Scientist: The target is a DUF4160 domain-containing protein from Bacteroidota. Our 94-residue minibinder lies against an exposed strand and the neighbouring loops and helix.

The target sequence is MAPLLENKNGVRIEIYGREHLPVHIHAKYGEYEALVNIRTGEVFEGSLPSKKLRIVQDWLDEGNRRELIEKNFYELNPRLALKEVEPEVEQDETKENDN

The starting binder is NEEEKKEKEFARKLKELKKELEKALKNGWKIKKMKFSVEKLKSGENFITVTIIFQDKDGDEITLAVSYIGSFEEAYEVVKREAKKEVERLKKLQ

Predicted starting complex, target first:
């Protein structure tokens, strides 16, 4: 996947590999950059003019885009799908050595 | 309970920070809204997000969000640092 997903009214919407949770996109406008949660549409890191944030949120709300973008996020960040699974508690396999 | 006491202290410190930031913003910016949320992760840690909406004299808004996974005390320090950086950025826009 290319990093640029959309350019709407000067807002660049990008998705990257080597990211972290929660699932997110990058919204860039001029010198502003914000991480927008794909599932909620909320900014959780960075800053963006509020009118540009609304453009990103409207874009995410079109059709089934949130679902498609989340799939793309995990395609670019496959190790994070393992982290979404409940963290493994240390195993109770007291037994590997009992054979 | 201890978690509620720490959250209340965090809220109090954010109110103090808001006043400090507003003093620094004398040049036509104000803080329209400042809120926070806390979500408990499976690890037991808090995922803390603070959102600040700045508004200029023309009504145009900038949303800043800062998130942190960990203690309220650590989150406050990160929020203070990032909010002050944004205030300095906004001052240069004038």
């Amino acid at each position: 996947m290319a990093p640029l997903l959309e350019n709407k009214n000067g807002v660049r919407i990008e998705i990257y590999g080597r990211e972290h949770l929660p699932v997110h996109i990058h919204a860039k406008y001029g010198e502003y950059e914000a991480l927008v949660n794909i599932r909620t549409g909320e900014v959780f890191e960075g800053s963006l003019p509020s009118k540009k944030l609304r453009i990103v949120q409207d874009w995410l709300d079109e059709g089934n885009r949130r679902e498609l973008i989340e799939k793309n996020f995990y395609e670019l960040n496959p190790r994070l799908a393992l982290k979404e699974v409940e963290p493994e508690v240390e195993q109770d396999e007291t037994k590997e050595n009992d054979n | 309970n201890e978690e509620e006491k720490k959250e209340k202290e965090f809220a109090r410190k954010l109110k103090e920070l808001k006043k400090e930031l507003e003093k620094a913003l004398k040049n036509g910016w104000k803080i329209k809204k400042m809120k926070f949320s806390v979500e408990k992760l499976k690890s037991g840690e808090n995922f803390i997000t603070v959102t600040i909406i700045f508004q200029d004299k023309d009504g145009d808004e900038i949303t800043l969000a800062v998130s942190y996974i960990g203690s309220f005390e650590e989150a406050y320090e990160v929020v203070k640092r990032e909010a002050k950086k944004e205030v300095e950025r906004l001052k240069k826009l004038q």

Colleague: Every structure and binding effect here is computed, not measured. The binder's third strand pairs with the target backbone from Phe44 to Ser50, flanked by its second strand and second helix. Each mutant is compared with the baseline, the best binder so far.

Scientist: On the third strand, Asp60 forms a salt bridge with target Lys51, and Leu64 rests against target Gly46 and Ser47. Will the Asp60→Trp, Leu64→Arg mutant bind worse?

Colleague: No, about equally, by prediction, so the baseline stays. Trp60 loses the bridge. Arg64 keeps leucine's contacts, bridges to target Glu45 and hydrogen-bonds to the Gly46 backbone, while binder Phe47 reaches target Phe44. Gains and losses may cancel.

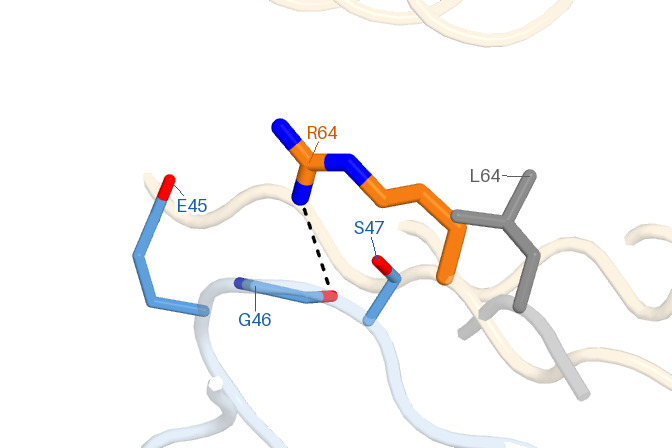
Leu64→Arg beside target Glu45, Gly46 and Ser47, with the old side chain gray, the new one orange and the target blue. Here and below, any dashes link polar atoms that lie close in one sampled model; the text goes by what most predictions agree on, which may be fewer bonds.

Scientist: Lys18, in the first helix, has no lasting contact with the target. Evaluate the effect of Lys18→Arg on affinity.

Colleague: No discernible effect is predicted. Arginine keeps the charge and finds no partner either, so we keep lysine.

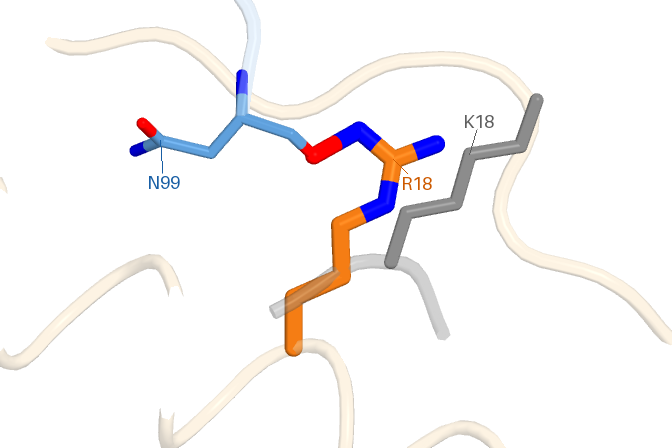
Lys18→Arg, shown with target Asn99.

Scientist: Second-strand Phe47 leans on target Pro22. Third-strand Ser67 touches target Phe44 and hydrogen-bonds to its backbone and to Glu45. Do Phe47→Tyr and Ser67→Ala push affinity up or down?

Colleague: Down, in the prediction, and the mutant cannot be placed reliably on the target. Alanine has no hydroxyl for hydrogen bonding, which could matter, but either substitution might be responsible. Neither is kept.

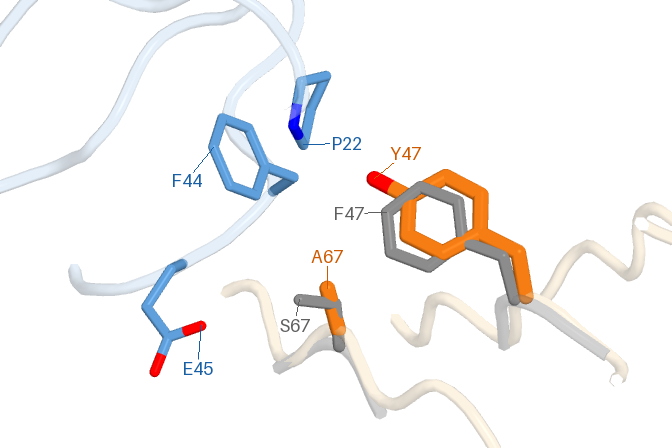
Ser67→Ala and Phe47→Tyr, overlaid on the baseline pose, with target Pro22, Phe44 and Glu45.

Scientist: Back to Asp60 and its bridge to target Lys51. After Asp60→Glu, is binding more or less avid?

Colleague: Apparently neither; modelled binding looks unchanged. The longer acid keeps the bridge and lies against Lys51, and binder Lys42 gains a bridge to target Glu86. These bring no evident benefit, so aspartate stays.

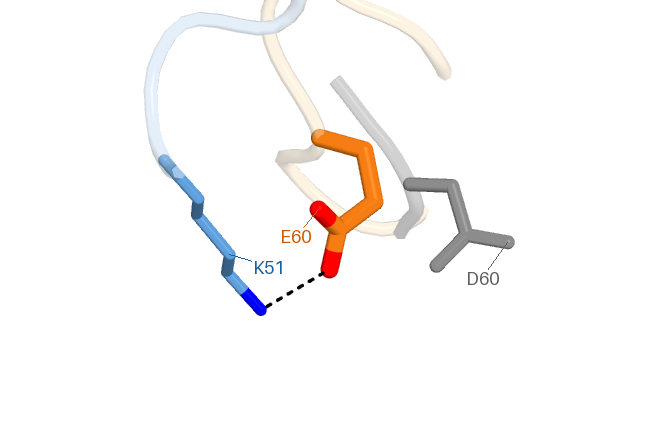
Asp60→Glu next to target Lys51.

Scientist: Lys15, in the first helix, makes no persistent contact, while Phe47 sits on target Pro22. How do Lys15→Arg and Phe47→Arg alter recognition?

Colleague: Predicted recognition improves, and this becomes the baseline. Arg15 touches target Asn99. Arg47 still meets Pro22 and adds a salt bridge to target Glu88. Its long, positively tipped side chain plausibly suits a proline near an acidic tail, though the two substitutions share the credit.

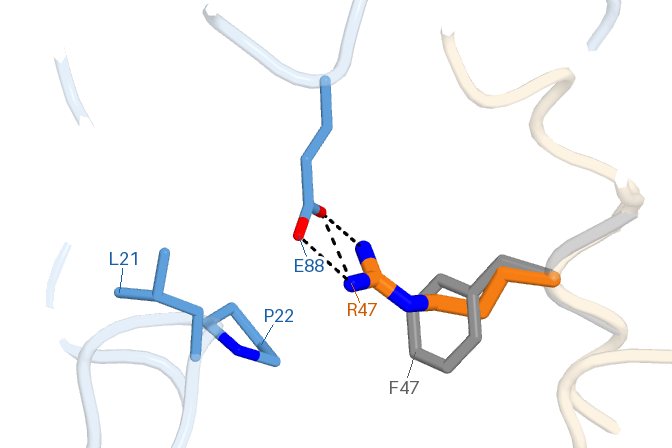
Phe47→Arg with target Leu21, Pro22 and Glu88, the old binder overlaid on the new pose.

Scientist: Third-strand Ala65 nestles against target Val43 and Phe44 and pairs with the Gly46 backbone. Will Ala65→Ser bind worse?

Colleague: Yes, worse, according to the prediction. Serine retains those contacts and even adds a hydrogen bond to the Val43 backbone. I suspect the spot is too cramped for the extra atom. Alanine stays.

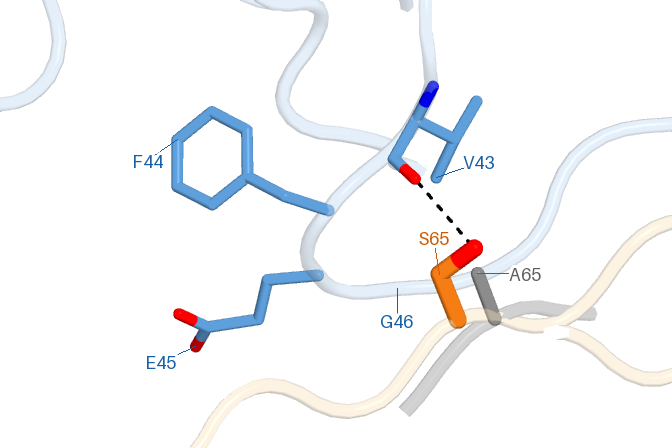
Ala65→Ser against target Val43, Phe44, Glu45 and Gly46.

Scientist: Arg47 now engages target Pro22 and Glu88. What does Arg47→Tyr do to affinity?

Colleague: Computed affinity decreases. Tyrosine only grazes target Pro22 and Phe44, and the salt bridge is gone. A rigid, neutral ring seems a poor replacement, so we retain arginine.

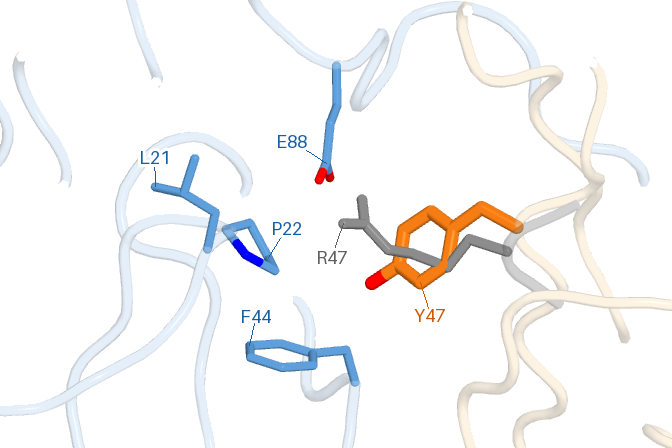
Arg47→Tyr with target Leu21, Pro22, Phe44 and Glu88.

Scientist: Third-strand Glu61 meets the target only through a backbone hydrogen bond with Ser50. I'd welcome your opinion on which way Glu61→Phe moves affinity.

Colleague: Down, as modelled, so it is dropped. The backbone bond survives and the ring settles against Ser50. A bulky hydrophobic group may fit badly beside that small polar residue.

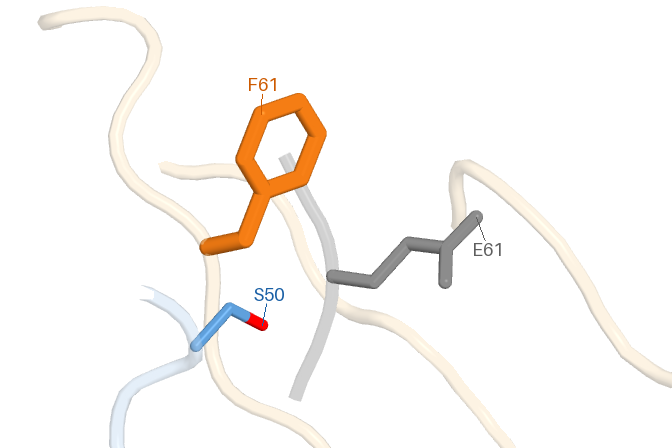
Glu61→Phe beside target Ser50.

Scientist: Second-strand Thr49 touches target Phe44, and Glu61 has its backbone bond to target Ser50. With Thr49→Met and Glu61→Asn, is binding more or less avid?

Colleague: Less avid, the prediction suggests, and the baseline holds. Both contacts persist, so they don't explain it. Methionine and asparagine generally favor strands less than threonine and glutamate do, which might contribute.

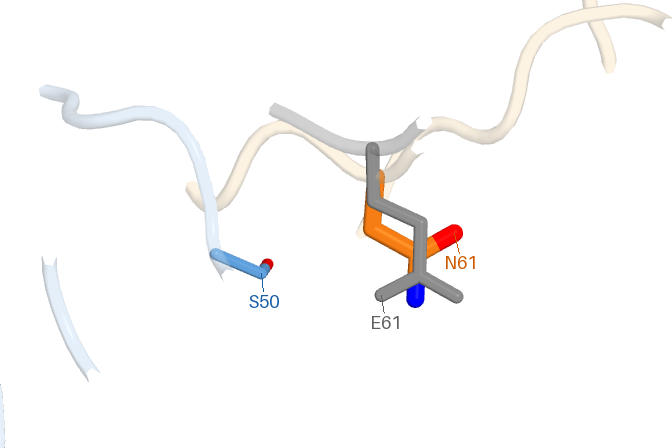
Glu61→Asn beside target Ser50.

Scientist: First-strand Leu41 has no regular partner, while third-strand Ile62 lies against target Tyr32 and Pro49. How do Leu41→His and Ile62→Leu change recognition?

Colleague: Modelled recognition worsens, so both are discarded. His41 finds no partner. Leu62 keeps Tyr32 but trades Pro49 for Leu48, and binder Ser67 no longer nestles against target Phe44. Isoleucine's branching may fit better, though the histidine could also be at fault.

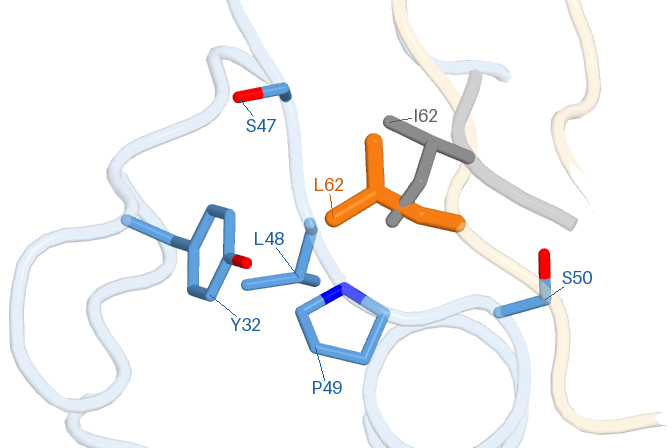
Ile62→Leu among target Tyr32, Ser47, Leu48, Pro49 and Ser50.

Scientist: Take Arg47 again, with its contacts to target Pro22 and Glu88. Will Arg47→His bind worse?

Colleague: Yes, it is predicted to, and arginine stays. Histidine, shorter and mostly neutral, just brushes Pro22 and loses the bridge. Elsewhere, binder Lys33 bridges to target Glu96 and binder Met34 pairs with the target Asn97 backbone, but binder Glu7 approaches the like-charged target Glu93. Those tail contacts apparently don't compensate.

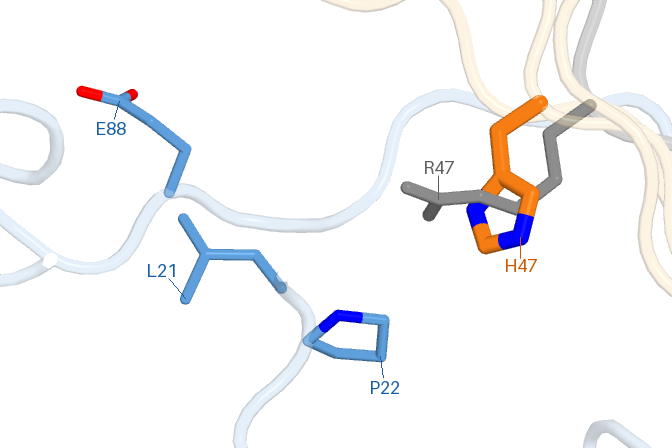
Arg47→His with target Leu21, Pro22 and Glu88.

Scientist: Glu61 bonds to target Ser50 through its backbone. Arg89, in the second helix, leans on target Tyr32 and hydrogen-bonds to Ser47. Evaluate Glu61→Gly with Arg89→Lys.

Colleague: Predicted affinity increases, giving a new baseline. The binder repositions, Gly61 keeps the backbone bond, and Lys89 only skims Tyr32 and Ser47. Glycine may let the strand settle more comfortably, but I can't separate its effect from the lysine's.

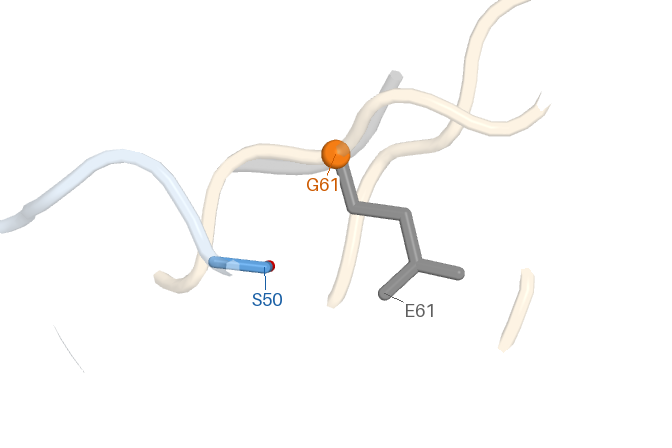
Glu61→Gly beside target Ser50.

Scientist: Second-strand Thr51 lightly touches target Val43. Does Thr51→Val send affinity up or down?

Colleague: Down, by prediction, so threonine stays. Valine's contact is just as faint, while the binder shifts and its Lys42 meets target Pro87. Replacing a hydroxyl with a methyl gains no packing here, and the contacts leave the decline unexplained.

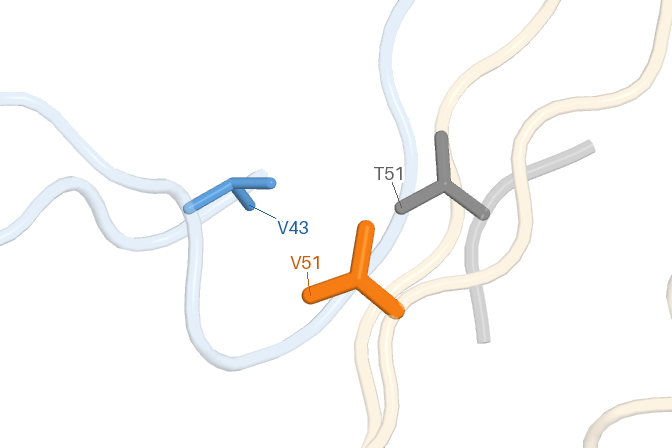
Thr51→Val near target Val43.

Scientist: On this baseline, Ala65 still touches target Val43 and Phe44 and pairs with Gly46. After Ala65→Ser here, is binding more or less avid?

Colleague: Far less avid, in the model, and it is rejected. Serine again keeps those contacts and bonds to the Val43 backbone. The binder moves, its Glu7 bridging to target Lys95 and its Phe36 touching target Asn97. An added hydrogen bond may not repay crowding and burying a polar group.

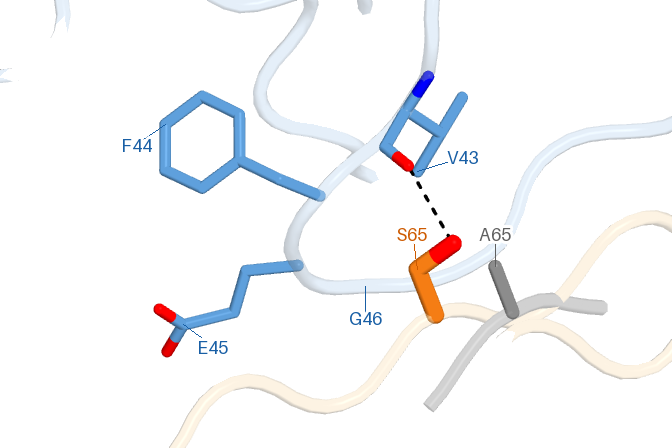
Ala65→Ser in this baseline, with target Val43, Phe44, Glu45 and Gly46.

Scientist: Arg47 now only brushes target Leu21 and Pro22, and second-helix Leu93 grazes target Tyr32. How do Arg47→Val and Leu93→Phe alter recognition?

Colleague: Predicted recognition worsens sharply, and neither is kept. Val47 loses touch with the target, and Phe93 gets no better hold on Tyr32. Valine probably lacks the reach and charge, though phenylalanine may share the blame.

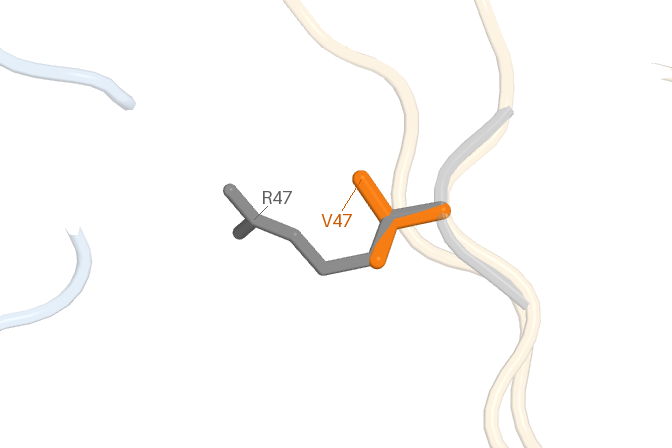
Arg47→Val, the old binder overlaid on the new pose, with no target residue close enough to draw.

Scientist: Asp60 still bridges to target Lys51. Will Asp60→Pro bind worse?

Colleague: Yes, far worse, the prediction says, so aspartate remains. The bridge disappears, but the tryptophan mutant lost it without a net penalty, albeit alongside Arg64. Proline also restricts the backbone and lacks an amide hydrogen, so it may distort the start of the pairing strand.

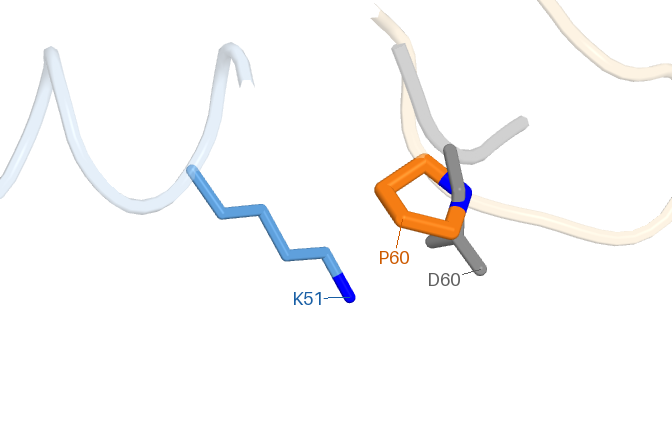
Asp60→Pro with target Lys51, the old binder overlaid on the new pose.

Scientist: Ala65 has its methyl against target Val43 and Phe44, and its backbone paired with Gly46. What is the effect of Ala65→Gly on affinity?

Colleague: Computed affinity increases, and this becomes the baseline. Glycine gives up the side-chain contacts but keeps the Gly46 pairing. Binder Thr63 now reaches target Val43, and binder Ile62 gains a backbone hydrogen bond to target Ser50. Removing the methyl probably lets the strands sit closer, consistent with the larger serine faring worse both times.

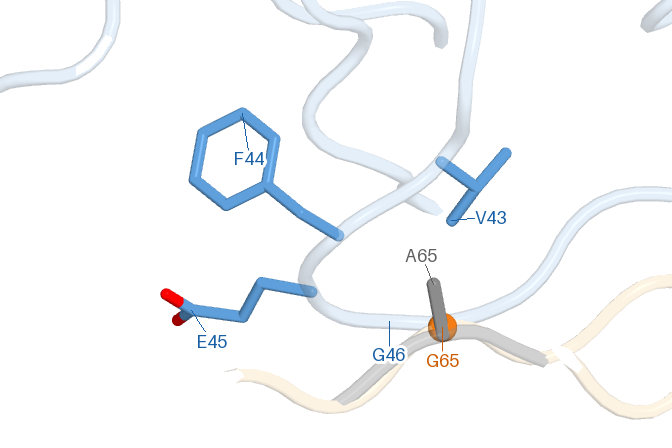
Ala65→Gly with target Val43, Phe44, Glu45 and Gly46, the old binder overlaid on the new pose.

Scientist: In this baseline, Arg47 rests on target Pro22. Does Arg47→Leu push affinity up or down?

Colleague: Steeply down, as predicted by the model, so arginine stays. Leucine makes no lasting contact, and the binder shifts, its Thr63 gaining a backbone hydrogen bond to target Ser50. Arginine had no steady Glu88 bridge to lose here, so its reach or overall charge may matter more than that pairing.

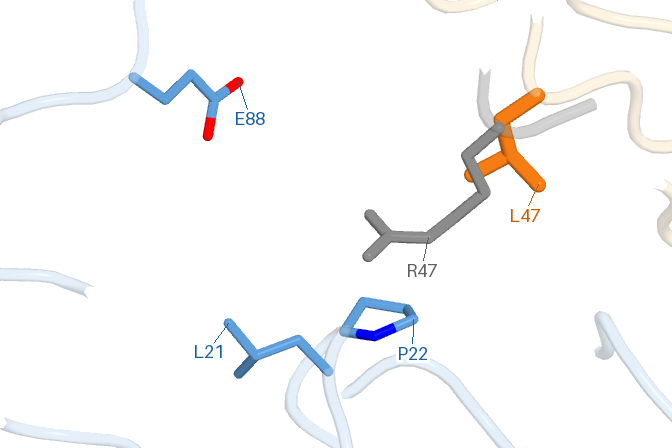
Arg47→Leu with target Leu21, Pro22 and Glu88.

Scientist: Which design comes out best overall?

Colleague: The one carrying Lys15→Arg, Phe47→Arg, Glu61→Gly, Ala65→Gly and Arg89→Lys. It is predicted to bind far better than the start, with a confidently modelled interface.

Its sequence is NEEEKKEKEFARKLRELKKELEKALKNGWKIKKMKFSVEKLKSGENRITVTIIFQDKDGDGITLGVSYIGSFEEAYEVVKREAKKEVEKLKKLQ

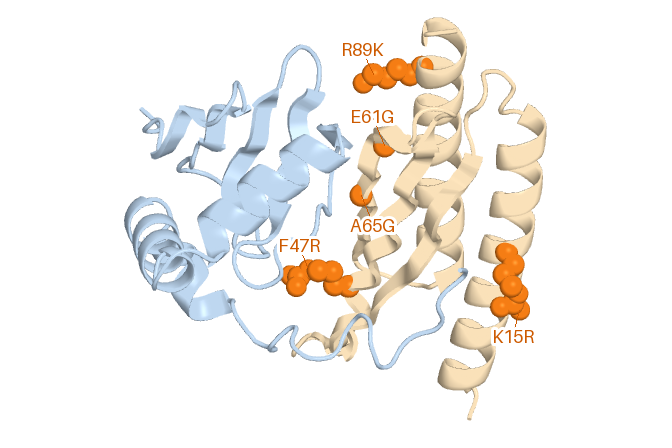
The final complex, with the target pale blue, the binder pale orange and side chains that differ from the start as orange spheres.

Scientist: So what does this target want from a binder?

Colleague: The predictions favor close strand pairing, with binder positions 61, 63, 65 and 67 bonding to the backbones of target Ser50, Leu48, Gly46 and Phe44. Glycine is preferred at 65, and also appears suitable at 61, though it arrived with Lys89. They support keeping the hydroxyls of Thr63 and Ser67, Ile62 against target Tyr32 and Pro49, and Thr49 against target Phe44, although none was changed alone.

Beside that strand, they favor long, positive arginine at binder position 47, reaching target Pro22, and either acid at 60, facing target Lys51. Binder Glu7 and Lys35 add peripheral salt bridges to target Lys95 and Glu42.

They disfavor serine at binder position 65, phenylalanine at 61, proline at 60, valine at 51, and shorter or aromatic replacements for Arg47. Extra contacts often bring no predicted gain, and leaving room for the backbones to pair seems to count for more.